# Reshaping an antibody Fv against a copper-binding protein

A methionine at the start of a strand, just after two consecutive loop prolines, marked this site on a copper-binding protein from Burkholderiales. Two more methionines lay nearby, along with acidic and basic side chains.

The target, possibly one domain of the protein: MPTAAAAAAATEPARNSLPWAEAEVRRVDAAAGKISLKHGDIKNLDMPPMTMVFQLRDKALLGNLKAGDRVRFTADKVNGSYTVVDIQPLP

The starting Fv: VH: EVQLVESGGGLVQPGGSLRLSCAASGFDEDYDDYHWVRQAPGKGLEWVAGIWVDFDRTYYADSVKGRFTISADTSKNTAYLQMNSLRAEDTAVYYCAREGPDNGQPFAYWGQGTLVTVSS VL: DIQMTQSPSSLSASVGDRVTITCRASQFVDSVFLAWYQQKPGKAPKLLIYGASNLQSGVPSRFSGSGSGTDFTLTISSLQPEDFATYYCQQFHSYPLTFGQGTKVEIK

The two are predicted to dock like this:
Amino acid sequence: MPTAAAAAAATEPARNSLPWAEAEVRRVDAAAGKISLKHGDIKNLDMPPMTMVFQLRDKALLGNLKAGDRVRFTADKVNGSYTVVDIQPLP
Amino acid sequence: EVQLVESGGGLVQPGGSLRLSCAASGFDEDYDDYHWVRQAPGKGLEWVAGIWVDFDRTYYADSVKGRFTISADTSKNTAYLQMNSLRAEDTAVYYCAREGPDNGQPFAYWGQGTLVTVSS
Amino acid sequence: DIQMTQSPSSLSASVGDRVTITCRASQFVDSVFLAWYQQKPGKAPKLLIYGASNLQSGVPSRFSGSGSGTDFTLTISSLQPEDFATYYCQQFHSYPLTFGQGTKVEIK
């Protein structure tokens, strides 16, 4: 019984993965690879709620996102720019 | 063409209550925040409270926690500040403010303020 | 909490003078989260500078902002009579959001 739990703990992802934040998409600039998000707290950046433009790590992350969509996302400061690392629609 | 209009200020006794309103017009539905910033006579600006409506998040300065409650009614495009247990030091002009549309603009929009006087 | 301290608290200057106002944060503030406001007597504050150095639309080019980390500066390169006002810095890096105490600029 503890063997299955221990094996699961041994194979779990690192606990220092970037925390999810919530947002509503305000604007998408697909050509520039940028997205404007009305977002809640971003804990790893000590960033409070605000509306802010982010770079996308990869333009493919945009998928079908459009203004008004609710999303969850992760972000980091990459080469001096606040950058969306992952983003997906909220269920 | 955006506008914020505060109302509900007035003279109140210590220990009393007031509710302030901030009516917003001309903003599109992407805006979600309201903030209250106050300024005591002859003093500087003090942020008091903020709300992000869709995130169901509220924030308060320590000086007002437990006494003031910020809320919003999106169907009326209006935010409120319920002020209870008022003290003389709460005497101030209360401004409503909202963040700007551009990256990194905190308070781009301000109302003209409503005066709250707390005096015996 | 991040405290913002402005210097000087007041100053008097002549038309055409270069005026410098400083704002010091008690801890690190990313420049993206630093703003400056102008407030004239009897009026609401007006956003002047955002992101420490970006001029808000309609603000004269004699205003400029600079700085990073804990030290930020607002400069008026050639003071004009209409620049009589109180100037505030503000951080929105973390709650509670905080303003500096203000710098009153008087024209001789």
């Amino acid at each position: 019984m503890p063997t299955a739990a221990a094996a699961a703990a041994a194979t779990e992802p690192a606990r220092n993965s970037l925390p999810w934040a919530e947002a509503e998409v305000r604007r998408v600039d697909a050509a520039a690879g940028k997205i404007s998000l009305k977002h809640g707290d971003i804990k790893n950046l000590d960033m409070p709620p605000m509306t802010m433009v982010f770079q996308l790590r990869d333009k493919a992350l945009l998928g079908n996102l459009k203004a008004g969509d609710r999303v969850r996302f992760t972000a980091d400061k990459v080469n001096g720019s606040y950058t969306v690392v992952d983003i997906q629609p909220l269920p | 063409e955006v506008q914020l209009v505060e109302s509900g200020g007035g003279l109140v006794q210590p220990g009393g209550s007031l509710r302030l309103s901030c009516a917003a017009s001309g903003f599109d539905e992407d805006y979600d925040d309201y903030h209250w910033v106050r300024q005591a006579p002859g003093k500087g600006l003090e942020w008091v409270a903020g709300i992000w409506v869709d995130f169901d998040r509220t924030y308060y300065a320590d000086s007002v926690k437990g006494r003031f409650t910020i809320s919003a009614d999106t169907s009326k495009n209006t935010a409120y500040l319920q002020m209870n247990s008022l003290r003389a030091e709460d005497t101030a002009v209360y401004y409503c403010a909202r963040e700007g549309p551009d990256n990194g603009q905190p308070f781009a929009y301000w109302g003209q303020g409503t005066l709250v006087t707390v005096s015996s | 909490d991040i405290q913002m301290t402005q210097s000087p608290s007041s100053l008097s200057a002549s038309v055409g003078d270069r005026v410098t106002i400083t704002c010091r944060a008690s801890q690190f503030v990313d420049s993206v989260f630093l703003a400056w406001y102008q407030q004239k007597p009897g009026k609401a504050p007006k956003l002047l500078i955002y992101g420490a150095s970006n001029l808000q639309s309609g603000v004269p080019s004699r205003f400029s902002g600079s700085g990073s980390g804990t030290d930020f500066t607002l400069t008026i390169s050639s003071l004009q009579p209409e620049d009589f006002a109180t100037y505030y810095c503000q951080q929105f890096h973390s709650y509670p959001l905080t303003f500096g105490q203000g710098t009153k600029v008087e024209i001789k």

All structures and binding outcomes here came from computation, and none was measured. Binder residues carry H: for the heavy chain or L: for the light chain, and target residues have no prefix. Numbering is sequential along each chain. Each trial was made on, and compared with, the incumbent, the best design so far.

## CDR-H2 and the light-chain loops

Trial 1 made the swaps H:R57H + L:F33Q, and predicted binding was greatly impaired. Originally, H:R57 formed a salt bridge with D41, while L:F33 lay against M47, M50 and Y82. The variant could not be placed reliably on the target. Losing either the charge or the aromatic surface might have been responsible.

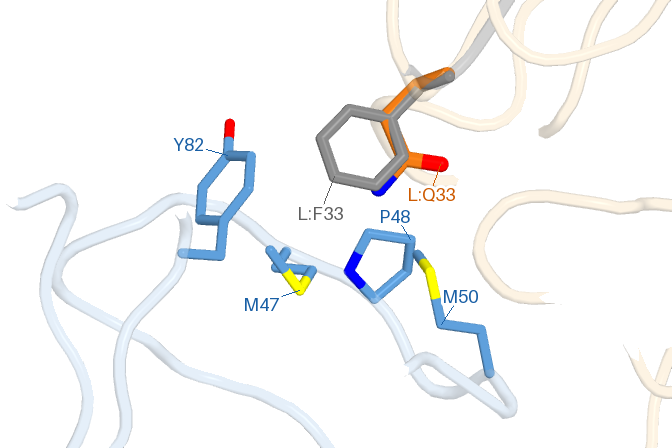
L:F33Q, overlaid on the earlier pose near M47, P48, M50 and Y82, with the old side chain gray, the new one orange and target residues blue. Only one of the repeated predictions is pictured each time, with dashes for its possible hydrogen bonds; a bond that most other predictions lack is treated as absent in the text.

With H:T58I in trial 2, the modelled grip tightened, and the variant became the incumbent. Neither side chain kept steady contact with the target, so the effect was presumably indirect. H:R57 settled against P49, H:E99 gained a hydrogen bond to T51, and H:D102 formed a salt bridge with R27, although H:Y59 lost its hydrogen bond to D41.

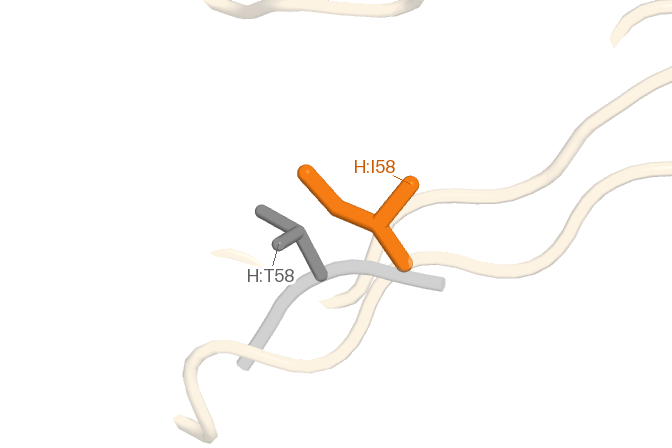
H:T58I, with no target residue close enough to draw.

Trial 3 introduced L:H93R, and the computed consequence for complex formation was a large gain. The CDR-L3 histidine had only grazed D46 and P48. Arginine hydrogen-bonded to the backbone of L45 and D46 and rested against M47. Its length and multiple donors probably let it reach carbonyls that histidine could not. The swap was kept.

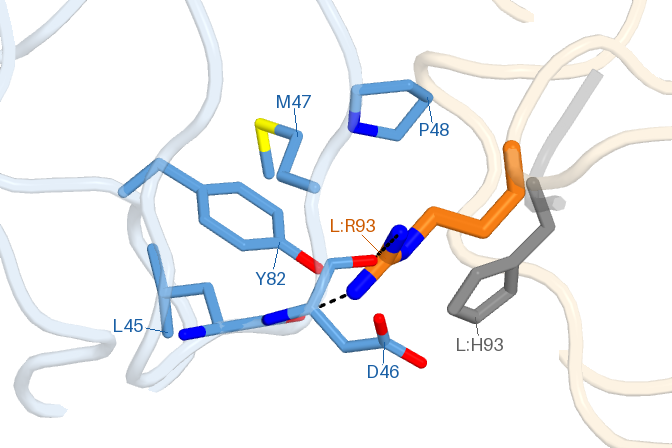
L:H93R beside L45, D46, M47, P48 and Y82.

Edited by H:R57T + H:D102E in trial 4, the binder was expected to bind less strongly. Threonine still met P49 but gave up the salt bridge to D41, and glutamate in CDR-H3 did not maintain the one to R27. H:Y59 regained its bond to D41, apparently too little compensation. The cost could not be assigned to either swap alone.

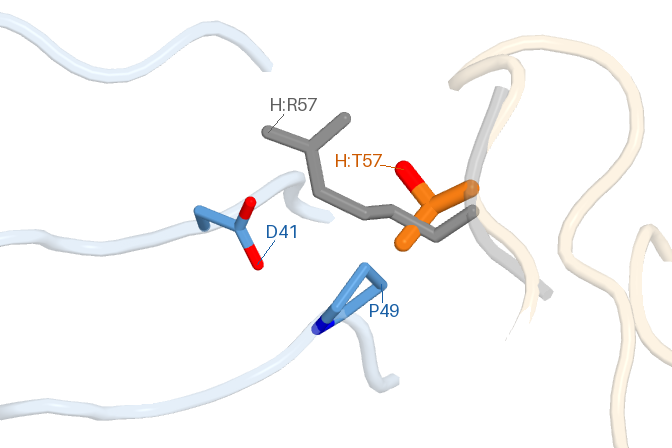
H:R57T beside D41 and P49.

## CDR-H1 and the charged strands

In trial 5, the H:D30W variant was essentially unchanged in predicted binding. Aspartate had paired with R26 but also sat near the like charge of E24. Tryptophan spread across E24, V25, R26 and K38, preserving the backbone hydrogen bond to K38. Added packing and relief from repulsion may have balanced the lost salt bridge. The incumbent stayed.

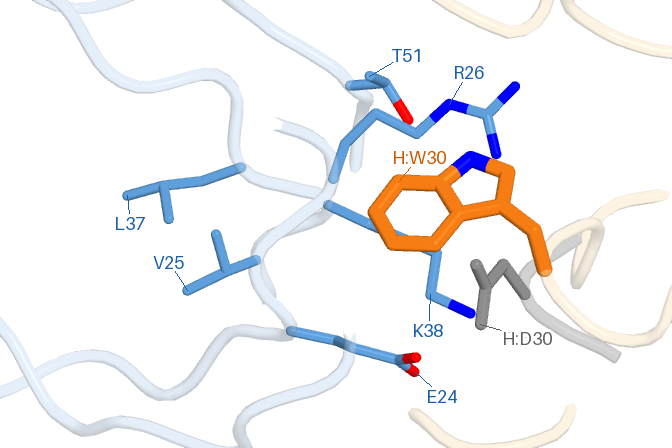
H:D30W among E24, V25, R26 and K38.

Trial 6 combined H:E29Y + H:D102E, and the predicted grip tightened. H:E29 had merely brushed K38, whereas tyrosine hydrogen-bonded to E24 and lay against R26 and K38. H:Y31 gained packing and a hydrogen bond with R26, while H:D30 left both R26 and the repulsive E24. This time H:E102 retained the salt bridge to R27.

Tyrosine plausibly suited this patch by offering a hydroxyl to the acid and a ring to the long basic side chains, but its contribution was not isolated. Both swaps were carried forward.

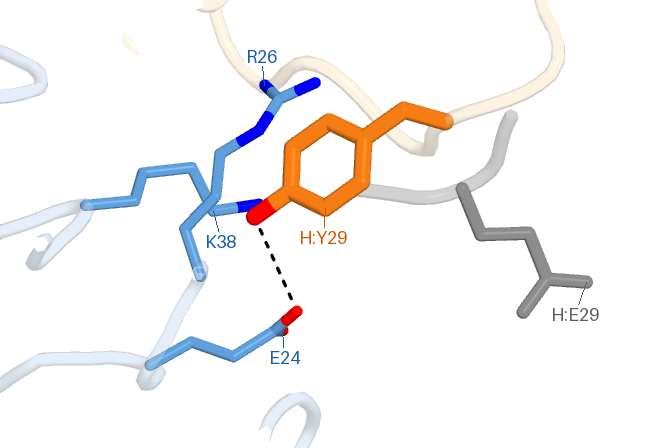
H:E29Y near E24, R26 and K38, with the old binder overlaid on the new pose.

## The aromatic residues of CDR-L3 and CDR-H1

For L:F92L + L:Y95L in trial 7, the computed result was a loss of binding. Leucine preserved the contact of L:Y95 with P48, but at position L:92 it scarcely reached M50, which phenylalanine had pressed against. H:Y31 also lost hold of R26. Poorer coverage of M50 was one plausible cause.

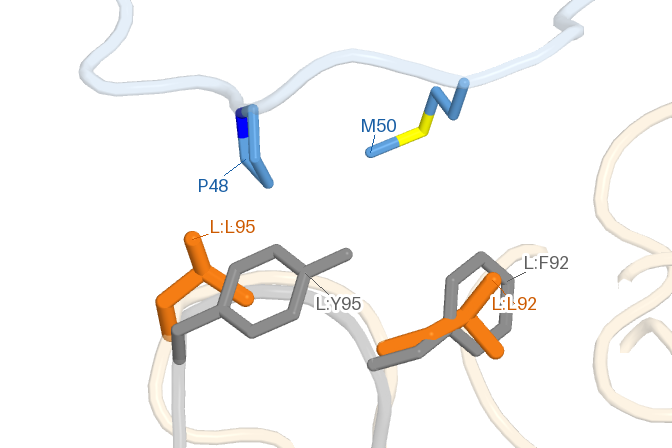
L:F92L + L:Y95L beside P48 and M50.

Given H:Y31E in trial 8, the binder was predicted to bind less strongly. Tyrosine had both packed against R26 and hydrogen-bonded to it. Glutamate, despite its complementary charge, found no steady partner. The neighboring hydrogen bonds from H:Y29 to E24 and H:D30 to K38 also disappeared, suggesting that the tyrosine helped organize the loop.

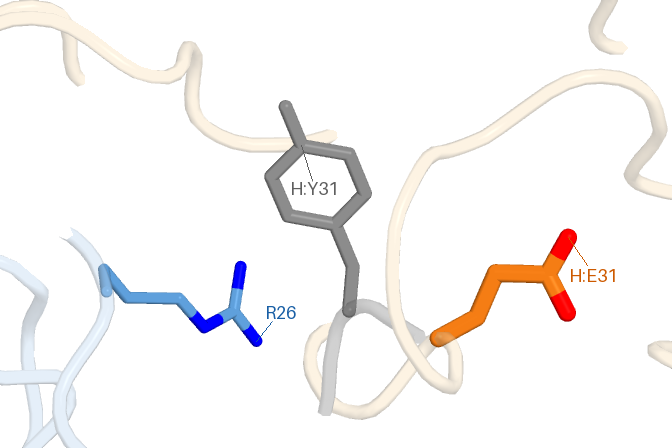
H:Y31E beside R26.

## CDR-H2 and CDR-H3

Trial 9 paired H:R57T + H:P101E, and modelled binding was impaired. Threonine again kept P49 and lost D41. Glutamate only skimmed R26 and R27, much as proline had. The missing salt bridge seemed the likelier cause, though an effect of replacing proline could not be excluded.

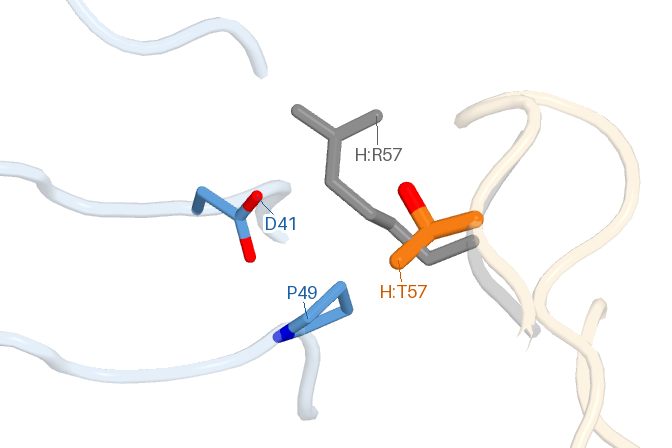
H:R57T with D41 and P49.

With H:N103P in trial 10, the computed grip neither tightened nor loosened appreciably. Asparagine had contacted V53 and hydrogen-bonded to its backbone. Proline instead nestled against S36, T51, M52 and V53, and H:G104 gained a main-chain hydrogen bond with T51. These gains apparently offset the lost bond and other losses, including the hold of H:Y31 on R26. The swap was not kept.

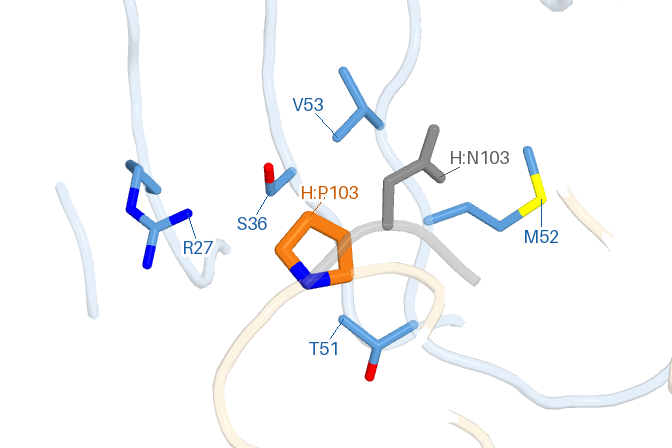
H:N103P among R27, S36, T51, M52 and V53.

## The side chains facing M50 and R26

Trial 11 tested L:F92M, and the predicted consequence was a loss of binding. Like leucine before it, methionine made only glancing contact with M50. H:Y29 also lost its bond to E24. Hydrophobicity alone thus seemed insufficient at L:92, where a flat ring could offer a favorable face to methionine sulfur.

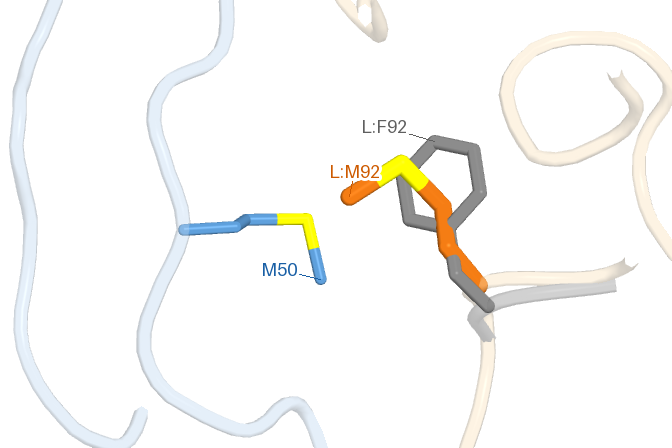
L:F92M beside M50.

Carrying H:Y31F + H:D32N in trial 12, the binder was expected to bind less strongly. Phenylalanine, lacking the hydroxyl, no longer engaged R26. Both new residues only brushed K38, against which H:D32 had packed, and H:D30 again approached the like charge of E24. Even these conservative swaps appeared to disturb the loop, though their effects could not be separated.

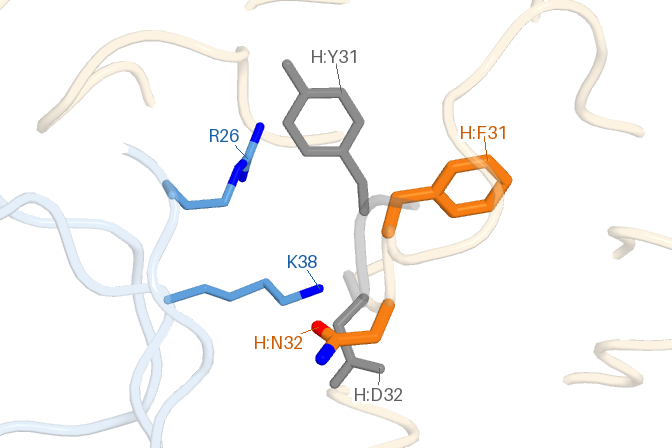
H:Y31F + H:D32N beside R26 and K38.

## CDR-H2 at the G40 and D41 loop

In trial 13, the H:F55T variant was severely impaired in predicted binding. Phenylalanine had spanned K38, H39, G40 and P49, while threonine hardly reached G40 and P49. The small side chain probably left this surface uncovered. The CDR-H1 tyrosines also lost their hydrogen bonds to E24 and R26.

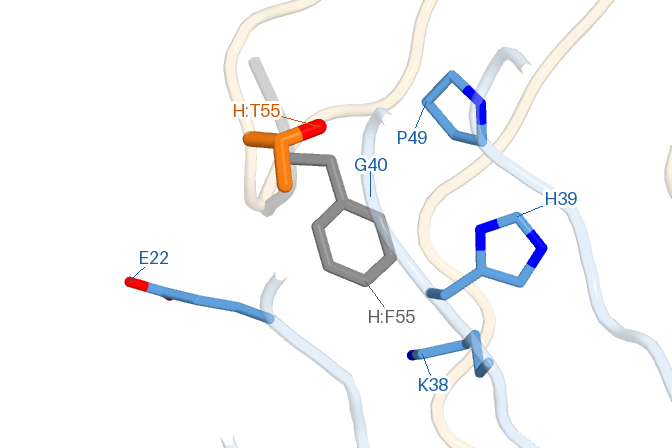
H:F55T among E22, K38, H39, G40 and P49.

With H:R57Y alone in trial 14, the modelled grip loosened sharply. Tyrosine still lay against D41 and P49 but could form no salt bridge, and the same CDR-H1 hydrogen bonds were lost. Together with the earlier replacements, this suggested that bulk could not substitute for positive charge here.

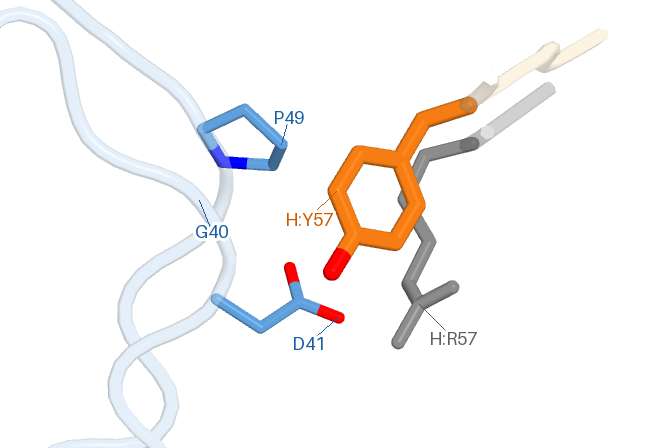
H:R57Y beside G40, D41 and P49.

Trial 15 joined H:R57M + L:V32W, and the computed result was a large loss of binding. Methionine likewise kept the packing against D41 and P49 without the charge. In CDR-L1, valine had grazed Y82, whereas tryptophan reached M52 and V53. Whether tryptophan helped or hurt was unresolved, but the result fitted a need for the salt bridge.

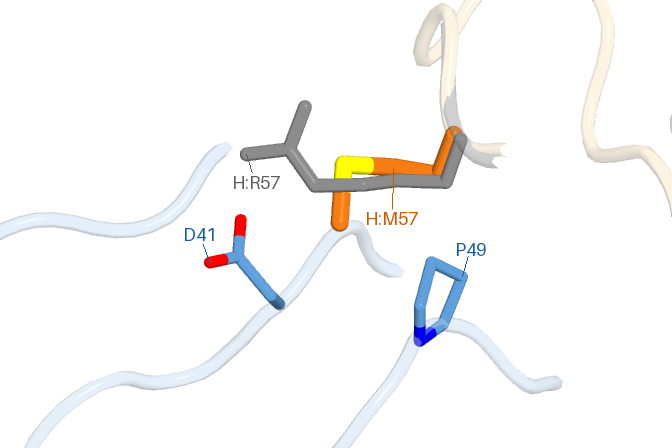
H:R57M beside D41 and P49.

## CDR-L1 and CDR-H3

Edited by L:F33L in trial 16, the binder was predicted to bind far less strongly. Phenylalanine had touched M47, M50, M52 and Y82, and leucine retained only M47 and M50. H:N103 and L:V32 picked up M52 and Y82, while CDR-H1 lost bonds to E24 and R26. One broad ring apparently served this cluster better than several separate side chains.

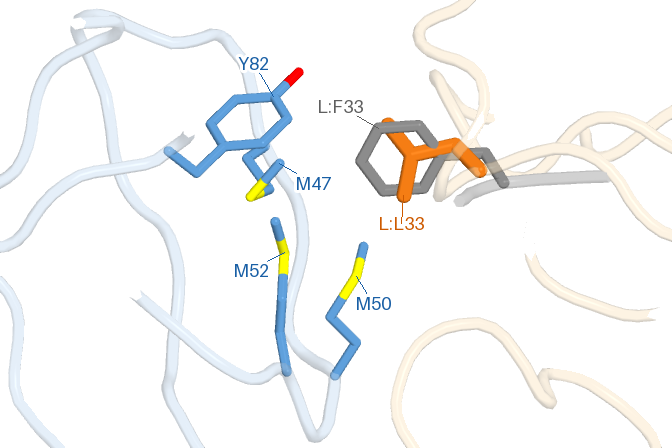
L:F33L among M47, M50, M52 and Y82.

In trial 17, H:P101D left predicted binding about the same. Proline had lightly touched R26, R27 and T51. Aspartate made a backbone hydrogen bond to R26, and H:D54 gained a salt bridge with K38, perhaps balancing the hydrogen bonds lost by H:Y29 and H:Y31. The incumbent stayed.

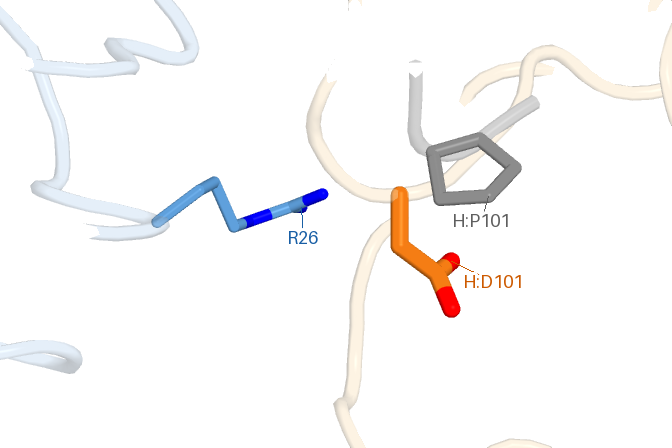
H:P101D beside R26.

## The whole interface

The best design carried H:E29Y + H:T58I + H:D102E + L:H93R and was predicted to bind far better than the starting Fv, with a confidently modelled interface.

Its sequence: VH: EVQLVESGGGLVQPGGSLRLSCAASGFDYDYDDYHWVRQAPGKGLEWVAGIWVDFDRIYYADSVKGRFTISADTSKNTAYLQMNSLRAEDTAVYYCAREGPENGQPFAYWGQGTLVTVSS VL: DIQMTQSPSSLSASVGDRVTITCRASQFVDSVFLAWYQQKPGKAPKLLIYGASNLQSGVPSRFSGSGSGTDFTLTISSLQPEDFATYYCQQFRSYPLTFGQGTKVEIK

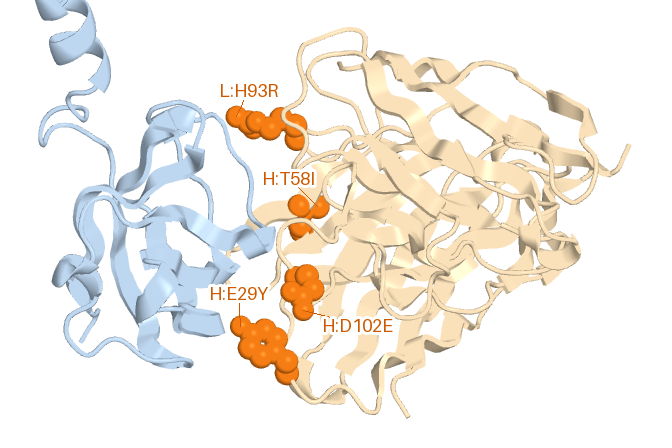
The final complex, with the target pale blue, the binder pale orange and side chains that differ from the start as orange spheres.

The predictions favored aromatic rings at L:33 and L:92 against the target's methionines, and at H:55 across K38 to G40 and P49. They also favored two arginines, one at H:57 to pair with D41 and one at L:93 to reach the backbone of L45 and D46. On the charged strands, the preferred arrangement had tyrosines at H:29 and H:31 facing E24 and R26, with an acid at H:102 facing R27. Isoleucine at H:58 helped without steady contact of its own.

Positions H:30, H:101 and H:103 each tolerated a very different side chain without predicted gain. The changes to avoid were replacing the contacting phenylalanines with nonaromatic residues, removing the positive charge opposite D41, and trading H:Y31 for an acid merely because an arginine lay nearby.